# Shaping a minibinder for a Thiobacillus channel protein

The target was a mechanosensitive ion channel domain-containing protein from Thiobacillus sp., and the sequence used may be a single domain of it.

Target sequence: MNRRLDIEVGVAYGSDPAQVVALLKRVIAATPDVAQHPEPTVLFLRLGASSLDFSVRACTHDFSNWANVRSDLMTRIYAALNEAGIEIPFPQQDLHLRSVSEQAAAMLATPRPTADES

Starting binder, a helical protein of 82 residues: MNEYIKEEFEKLSPKTQEQMKELMRLMKEGKKEEAIELFKKMLDENPDEEAKEIIVNVLLDANEEGGDYSEVIREGLEHAKR

Co-folded model of the target and the binder:
Amino acid sequence: MNRRLDIEVGVAYGSDPAQVVALLKRVIAATPDVAQHPEPTVLFLRLGASSLDFSVRACTHDFSNWANVRSDLMTRIYAALNEAGIEIPFPQQDLHLRSVSEQAAAMLATPRPTADES
Amino acid sequence: MNEYIKEEFEKLSPKTQEQMKELMRLMKEGKKEEAIELFKKMLDENPDEEAKEIIVNVLLDANEEGGDYSEVIREGLEHAKR
């Protein structure tokens, strides 16, 4: 029994969307255990707050190994994007409450997520 | 054109569908700068995110068919992020 995979991938504004789609399709094609049918697809999803968002949609034909296939695909996607020099921005968890009250901001504030500062 | 994308394209307004056909004609005629400007206008005139999603996916699909839309798409998305 096949399982559906839906992986959302965000890339920095300024990235070439056609390059991203082509790259993601190559990664899917090279990933073991991704079913050829239904045919995998890559779609543009939205102009996100910090990123251009894409969806990778595929099925596995290895039901018992679904989580490993998904993990492998995600790992390959990130590796391919990094190798191509395509920036993967982190979600913006900004605390816009700073302007309200310093006490309230401190109570709700966390530092930005501990991702690289690049 | 992908069957899913075909169905989504038909959800766009008739005006936007005609603009897409004009954009593709401009590209076939080598008028890339005019196509970029039309694409920007199409995105501005369609503030709905679903419409933008459809518009961009139609051009991405056309690019995979060999139409050389990379610059048009990049320029339009850079414009629309505002």

The site on the target combined a helix (Pro17, Ala18, Val21 and Lys25), strand residues (Leu43 through Leu47, and Leu52) and loops (Tyr13 through Asp16, and Gly48). Its surface was largely hydrophobic, with a few charges mixed in. The binder faced it mainly with helices 4 and 5.

Every complex here was modeled, and every binding outcome is a prediction rather than a measurement. A script chose the substitutions, all of them in the binder. Each candidate was built from, and compared with, the leading design at the time, called the parent.

## Glu49 to Val and Arg74 to Glu

Glu49, on helix 4, grazed the target's Leu47, while Arg74, on helix 5, formed a salt bridge with the target's Asp16. One would expect this double variant to bind much more weakly than the parent.

Val49 brushed the target's Arg46, and Glu74 put a negative charge beside Asp16. Turning attraction into repulsion probably hurt, although Val49 may have shared the blame.

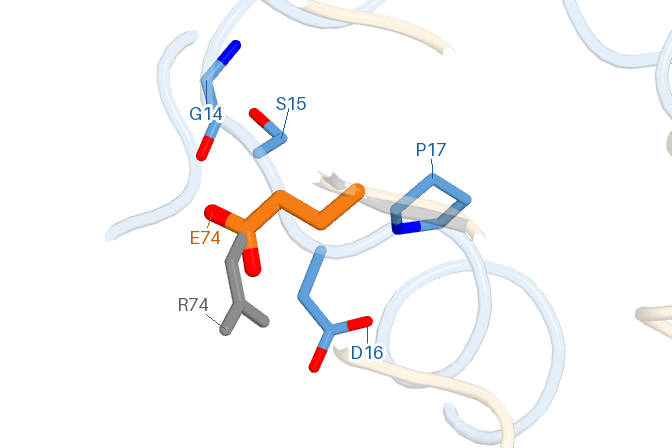
Arg74 to Glu near the target's Gly14 through Pro17, with the old side chain in gray, the new one in orange and target residues in blue. Only one of the repeated predictions is pictured each time, with dashes for its possible hydrogen bonds; the discussion ignores those that don't recur across predictions.

## Glu49 to Thr

This time Glu49, with its light touch on the target's Leu47, changed alone. Threonine likely made the binder looser than the parent.

Thr49 only skimmed the target's Arg46, so the contacts explain little. Glutamate may have offered a longer-range attraction to that arginine, and it generally suits a helix better than threonine does.

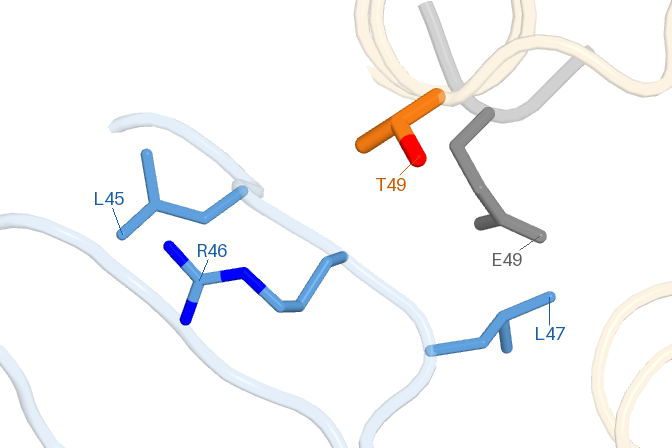
Glu49 to Thr beside the target's Leu45, Arg46 and Leu47.

## Leu77 to Val and Lys81 to Arg

Leu77, on helix 5, sat against the target's Pro17, Phe44, Leu47 and Leu52. Lys81, in the binder's tail, rested on the target's Tyr13. Predicted recognition of the target was better, and this candidate became the parent.

Val77 kept Leu47 and Leu52, and Arg81 stayed on Tyr13. The smaller valine may have let the helix settle more comfortably, or arginine's flat guanidinium group may have suited the aromatic ring. Neither substitution was tested alone.

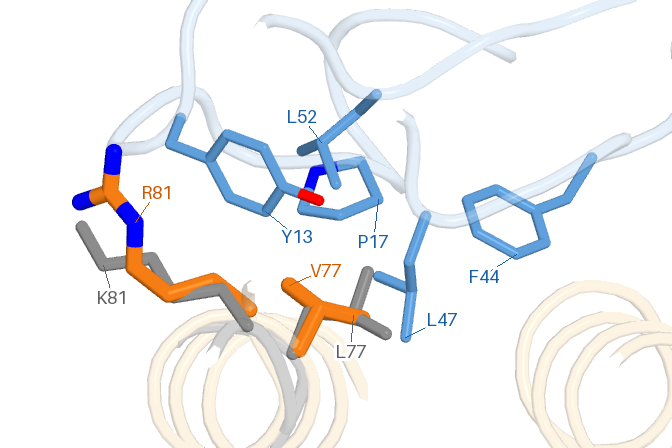
Leu77 to Val and Lys81 to Arg with the target's Tyr13, Pro17, Phe44, Leu47 and Leu52.

## Arg74 to Gln

In the new parent, Arg74 only skirted the target's Gly14 through Pro17. One would expect the glutamine variant to bind about as tightly, and the parent was kept.

Gln74 hydrogen-bonded to the backbone of Gly14 and Ser15 and lay against Asp16 and Pro17. Those contacts plausibly made up for the lost charge, without the repulsion that glutamate had introduced.

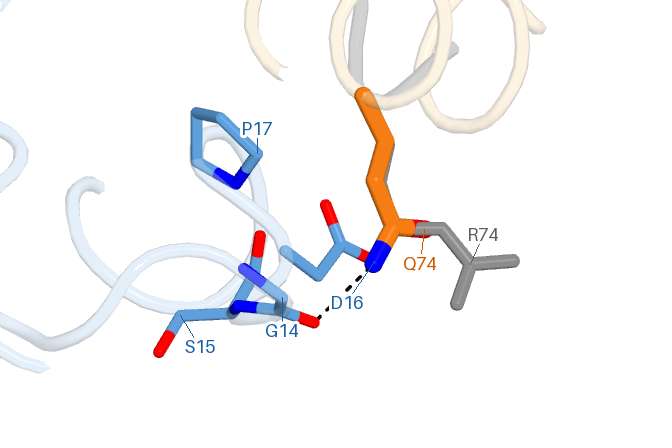
Arg74 to Gln alongside the target's Gly14, Ser15, Asp16 and Pro17.

## Glu49 to Lys and Val77 to Ile

Glu49 lay at the fringe of the target's Leu47, and Val77 nestled against its Leu47 and Leu52. Together, the substitutions likely made a far looser binder, and both were dropped.

Lys49 found no lasting partner, while Ile77 traded Leu52 for Pro17. The binder's Glu53 gained the target's Phe44 and Arg46, and its Leu60 also reached Phe44. Those gains may have been outweighed by a positive charge near Arg46, extra bulk at position 77, or both.

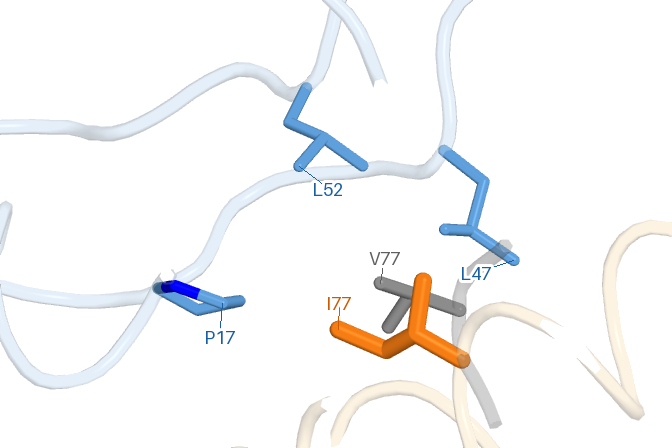
Val77 to Ile among the target's Pro17, Leu47 and Leu52.

## Arg81 to Trp

Arg81 leaned on the ring of the target's Tyr13. With tryptophan there, modeled recognition of the target was poorer than the parent's.

Trp81 also met Tyr13, so the contact survived. Perhaps a long, flexible, positively charged side chain fit this spot better than a rigid aromatic one.

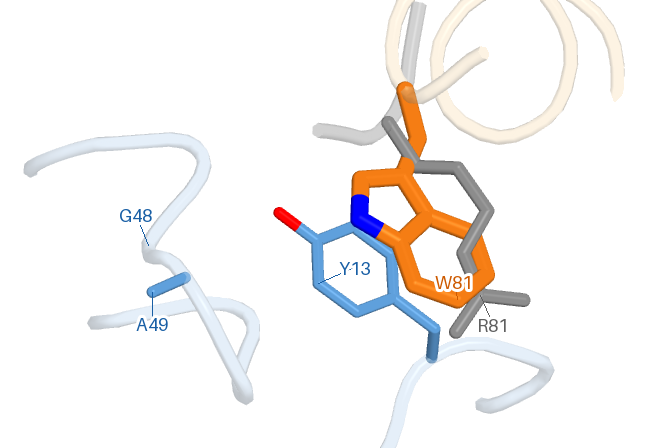
Arg81 to Trp near the target's Tyr13, Gly48 and Ala49.

## Val56 to Glu

Val56, on helix 4, pressed against the target's Phe44. One would expect the glutamate variant to bind far more weakly than the parent.

The binder could no longer be placed reliably on the target. Burying a carboxylate against a phenyl ring costs it water and offers no polar partner in return, which likely undermined the interface.

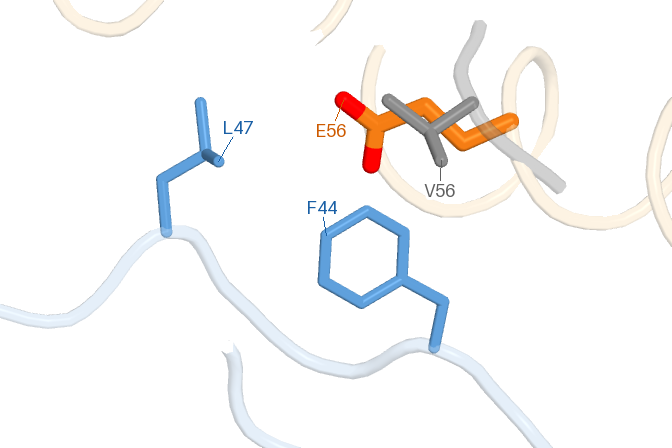
Val56 to Glu with the target's Phe44 and Leu47.

## Leu60 to Gln

Leu60, a turn further along helix 4, covered Pro17, Ala18 and Val21 on the target's helix. Glutamine likely made the binder much looser than the parent.

The binder moved to a different position, with Gln60 against the target's Arg3 and Phe63, and the binder's Glu78 lost its hydrogen bond to the backbone of target Gly14. A polar amide was apparently a poor cover for the original nonpolar patch.

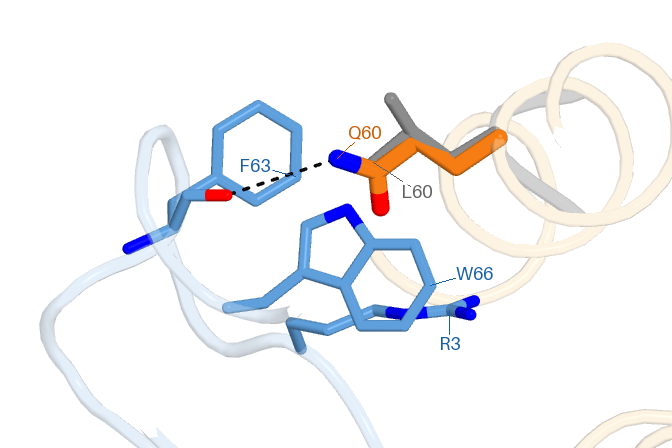
Leu60 to Gln by the target's Arg3, Phe63 and Trp66, with the parent superimposed on the candidate's pose.

## Leu60 to Phe

Here the same leucine, seated on the target's Pro17, Ala18 and Val21, became an aromatic residue. Predicted recognition of the target was much poorer than the parent's.

Phe60 kept Pro17 and Val21, gave up Ala18 and reached the target's Phe44 and Phe54. The binder's Val77 gained target Tyr13, but its Tyr4 lost target Leu43. The ring may have wedged the surfaces out of alignment, suggesting that shape mattered as well as hydrophobicity.

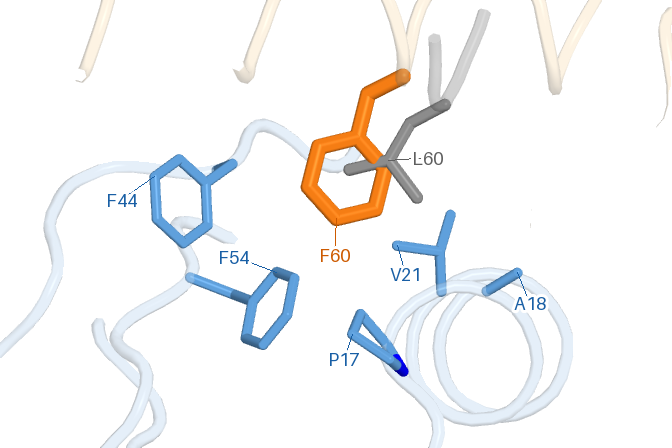
Leu60 to Phe among the target's Pro17, Ala18, Val21, Phe44 and Phe54.

## Asp61 to Glu

Asp61, on helix 4, had no consistent partner on the target. One would expect the glutamate variant to bind about as tightly as the parent, which stayed in place.

Glu61 had no partner either. Lengthening an unengaged side chain while keeping its charge presumably left the interface undisturbed.

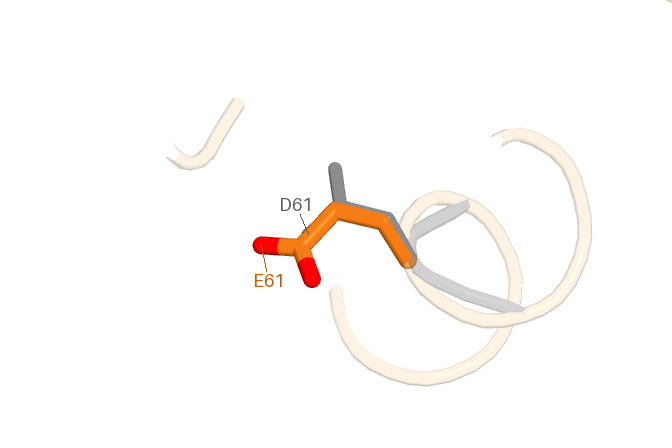
Asp61 to Glu, with no target residue near enough to draw.

## Arg81 to Val and Arg82 to Val

Arg81 lay on the target's Tyr13, whereas the terminal Arg82 made no persistent contact. The pair of valines likely loosened binding relative to the parent.

Val81 still touched Tyr13, and Val82 remained unengaged. Losing arginine's reach and charge at position 81 would fit the tryptophan result, but a cost at position 82 cannot be excluded.

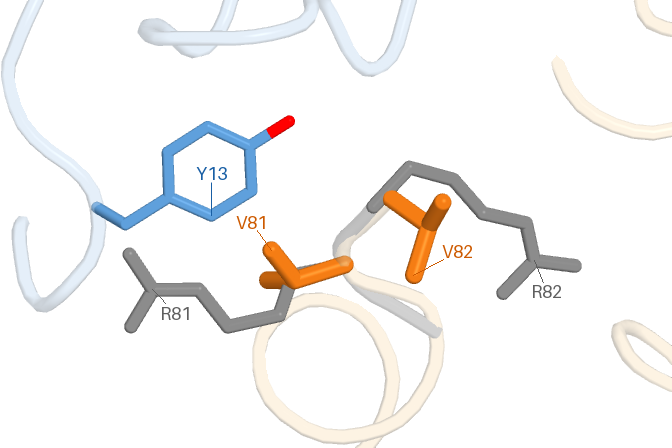
Arg81 to Val and Arg82 to Val near the target's Tyr13.

## Leu60 to Phe and Glu78 to Asp

Leu60 sat on the target's Pro17, Ala18 and Val21. Glu78, on helix 5, lay against the target's Tyr13 and hydrogen-bonded to its Gly14 backbone. Computed recognition was far poorer than the parent's.

Phe60 kept the leucine's partners and added the target's Phe44 and Phe54, while the shorter Asp78 lost hold of the loop. Phenylalanine had already fared badly alone, so the cost of shortening Glu78 remained unclear.

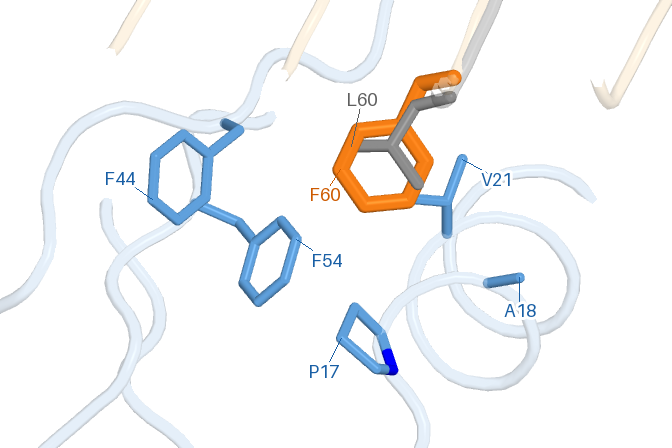
Leu60 to Phe with the target's Pro17, Ala18, Val21, Phe44 and Phe54.

## Glu64 to Tyr and Ser70 to Arg

Glu64, on helix 4, formed a salt bridge with the target's Lys25. Ser70, on helix 5, grazed the target's Asp16 and Ala18. One would expect this variant to bind more weakly than the parent.

Tyr64 rested on Lys25 without the charge pairing. Arg70 contacted Ala18 and made a salt bridge with Asp16, and the binder's Leu60 gained target Phe44. The new bridge may not have repaid the old one, or arginine may have crowded position 70.

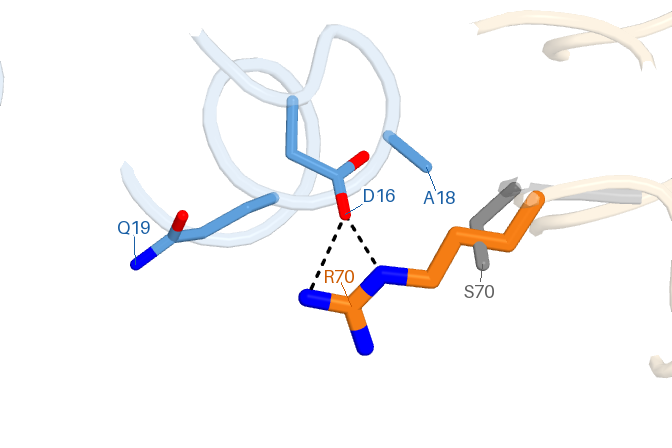
Ser70 to Arg beside the target's Asp16, Ala18 and Gln19.

## Lys52 to Ile

The binder's Lys52, on helix 4, lay against the target's Leu47. Isoleucine likely made the binder tighter, and this candidate became the parent, carrying Val77 and Arg81 with it.

Ile52 had the same partner. A branched hydrocarbon plausibly matched that leucine better than a flexible, charged lysine, and it also removed a positive charge from the neighborhood of the target's Arg46.

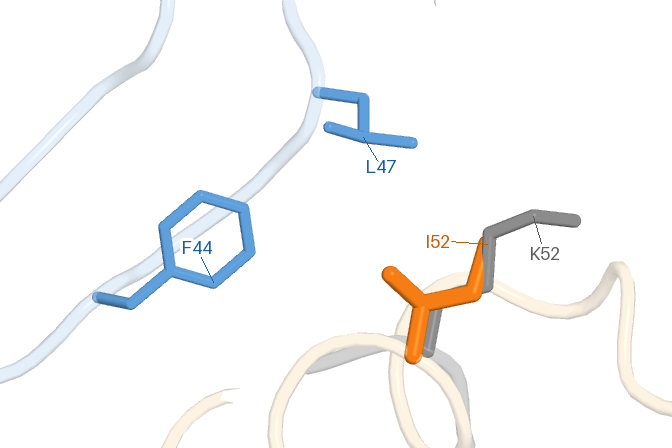
Lys52 to Ile next to the target's Phe44 and Leu47.

## Ser70 to Asn

Ser70 made only glancing contact with the target's Asp16 and Ala18. In the asparagine variant, predicted recognition was poorer than the parent's.

Asn70 sat more firmly on Ala18 but no longer touched Asp16. Pressing a larger polar group against a methyl group may have been unfavorable, consistent with a position that preferred something small.

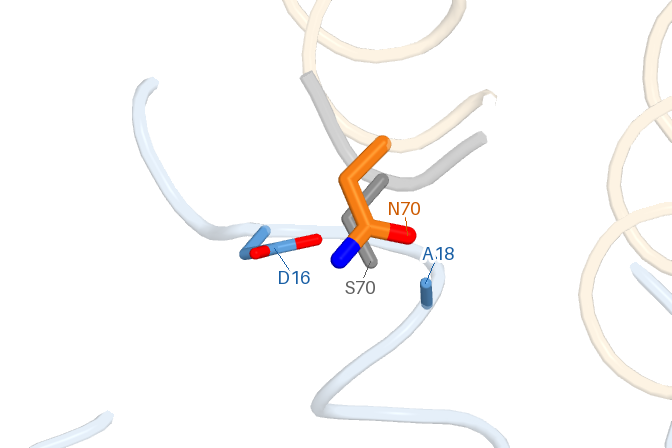
Ser70 to Asn near the target's Asp16 and Ala18.

## Asn57 to Leu

Asn57, on helix 4, both rested against the target's Phe44 and hydrogen-bonded to its backbone. One would expect the leucine variant to bind much more weakly than the parent.

Leu57 met the target's Leu43 instead. The binder's Glu53 gained contacts with target Phe44 and Arg46 and a hydrogen bond to the Leu47 backbone, while its Glu78 slipped off target Tyr13. Leucine cannot hydrogen-bond through its side chain, so an anchor on the strand was probably lost.

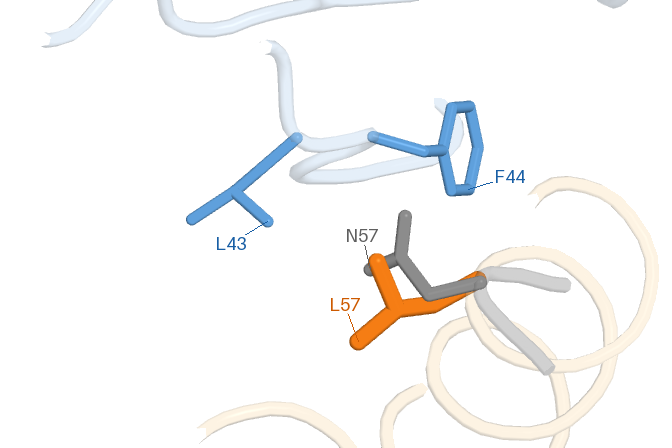
Asn57 to Leu against the target's Leu43 and Phe44.

## Asn57 to Tyr and Leu60 to Tyr

Asn57 held the target's Phe44 by its backbone, and Leu60 covered its Pro17, Ala18 and Val21. The two tyrosines likely made a far looser binder than the parent.

No dependable binding arrangement emerged. Both positions had resisted other substitutions, and either large ring could have disrupted the fit.

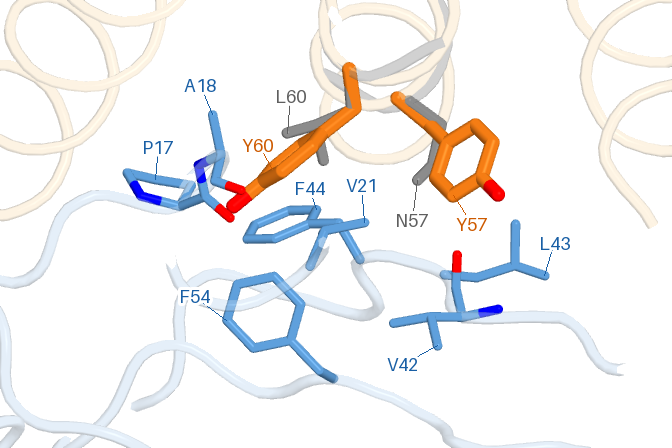
Asn57 to Tyr and Leu60 to Tyr, overlaid on the parent's pose, with target residues including Pro17, Val21, Leu43 and Phe44.

## Ile52 to Gln and Val77 to Ile

The binder's Ile52 and Val77 both touched the target's Leu47, and Val77 also reached the target's Leu52. Modeled recognition was much poorer than the parent's.

Gln52 only brushed the target's Phe44 and Leu47. Ile77 kept the valine's partners and added Tyr13 and Pro17, but the binder's Glu78 lost both Tyr13 and its hydrogen bond to Gly14. Weaker hydrophobic contact at position 52 and crowding at position 77 could each have contributed.

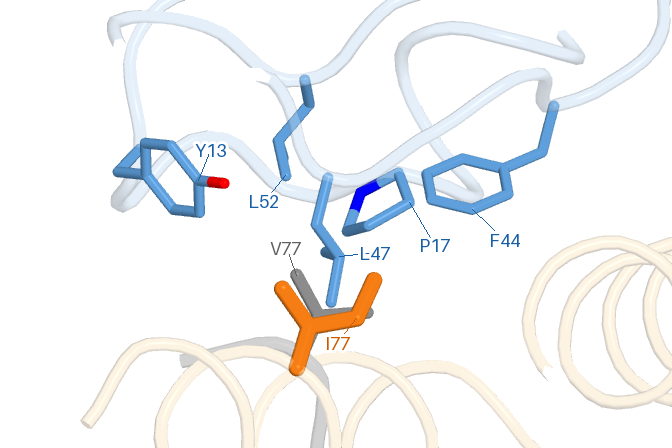
Val77 to Ile with the target's Tyr13, Pro17, Phe44, Leu47 and Leu52.

## Ser70 to Leu and Val77 to Met

Ser70 skimmed the target's Asp16 and Ala18, while Val77 fitted against its Leu47 and Leu52. One would expect this variant to bind far more weakly than the parent, which was retained.

Its placement on the target was too uncertain to read contacts from. Both substitutions enlarged the same face of helix 5 and may have kept it from seating.

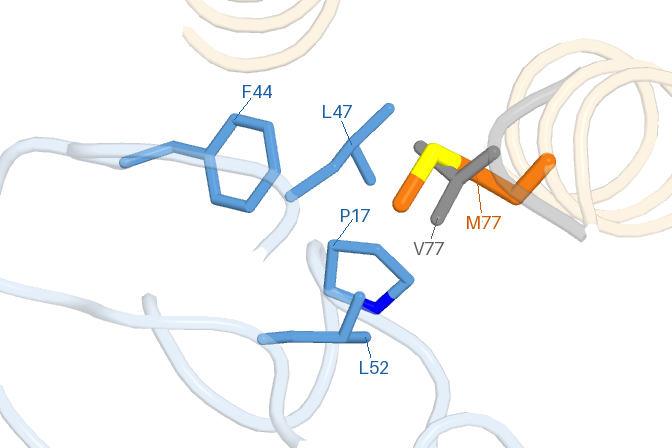
Val77 to Met near the target's Pro17, Phe44, Leu47 and Leu52.

## The final design

The best design carried Lys52 to Ile, Leu77 to Val and Lys81 to Arg. It was predicted to bind better than the starting binder, with a confidently modeled interface.

Final sequence: MNEYIKEEFEKLSPKTQEQMKELMRLMKEGKKEEAIELFKKMLDENPDEEAIEIIVNVLLDANEEGGDYSEVIREGVEHARR

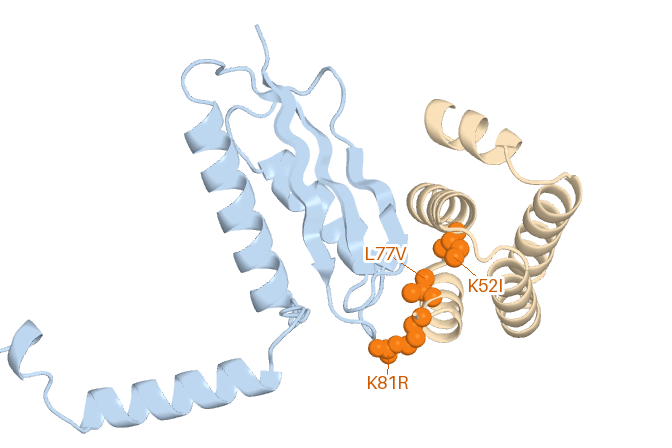
The final complex, with the target in pale blue, the binder in pale orange and the side chains that differ from the start as orange spheres.

## What this target wants from a binder

The predictions favored an aliphatic center of modest size: binder Ile52 on target Leu47, Val56 on Phe44, Leu60 on Pro17, Ala18 and Val21, and Val77 on Leu47 and Leu52. Within that center, Asn57 supplied a hydrogen bond to the target's Phe44 backbone. The binder's Tyr4 on Leu43 and Ile73 on Pro17 completed the packing but were never varied.

Around the rim, the models favored long polar side chains: binder Glu49 near target Arg46, Glu64 paired with Lys25, arginine or glutamine at position 74 beside Asp16, Glu78 reaching the Gly14 backbone, and Arg81 on Tyr13. Position 70 did best as a small serine, and position 61 accepted either acidic residue.

The predictions argued against a charge at binder position 56, a polar or aromatic residue at 60, and replacing Asn57. More tentatively, since these came only in combinations, they disfavored an acid at 74 and replacing Val77 with something larger. Extra contacts were a poor guide, as several candidates gained them and were still predicted to bind more weakly.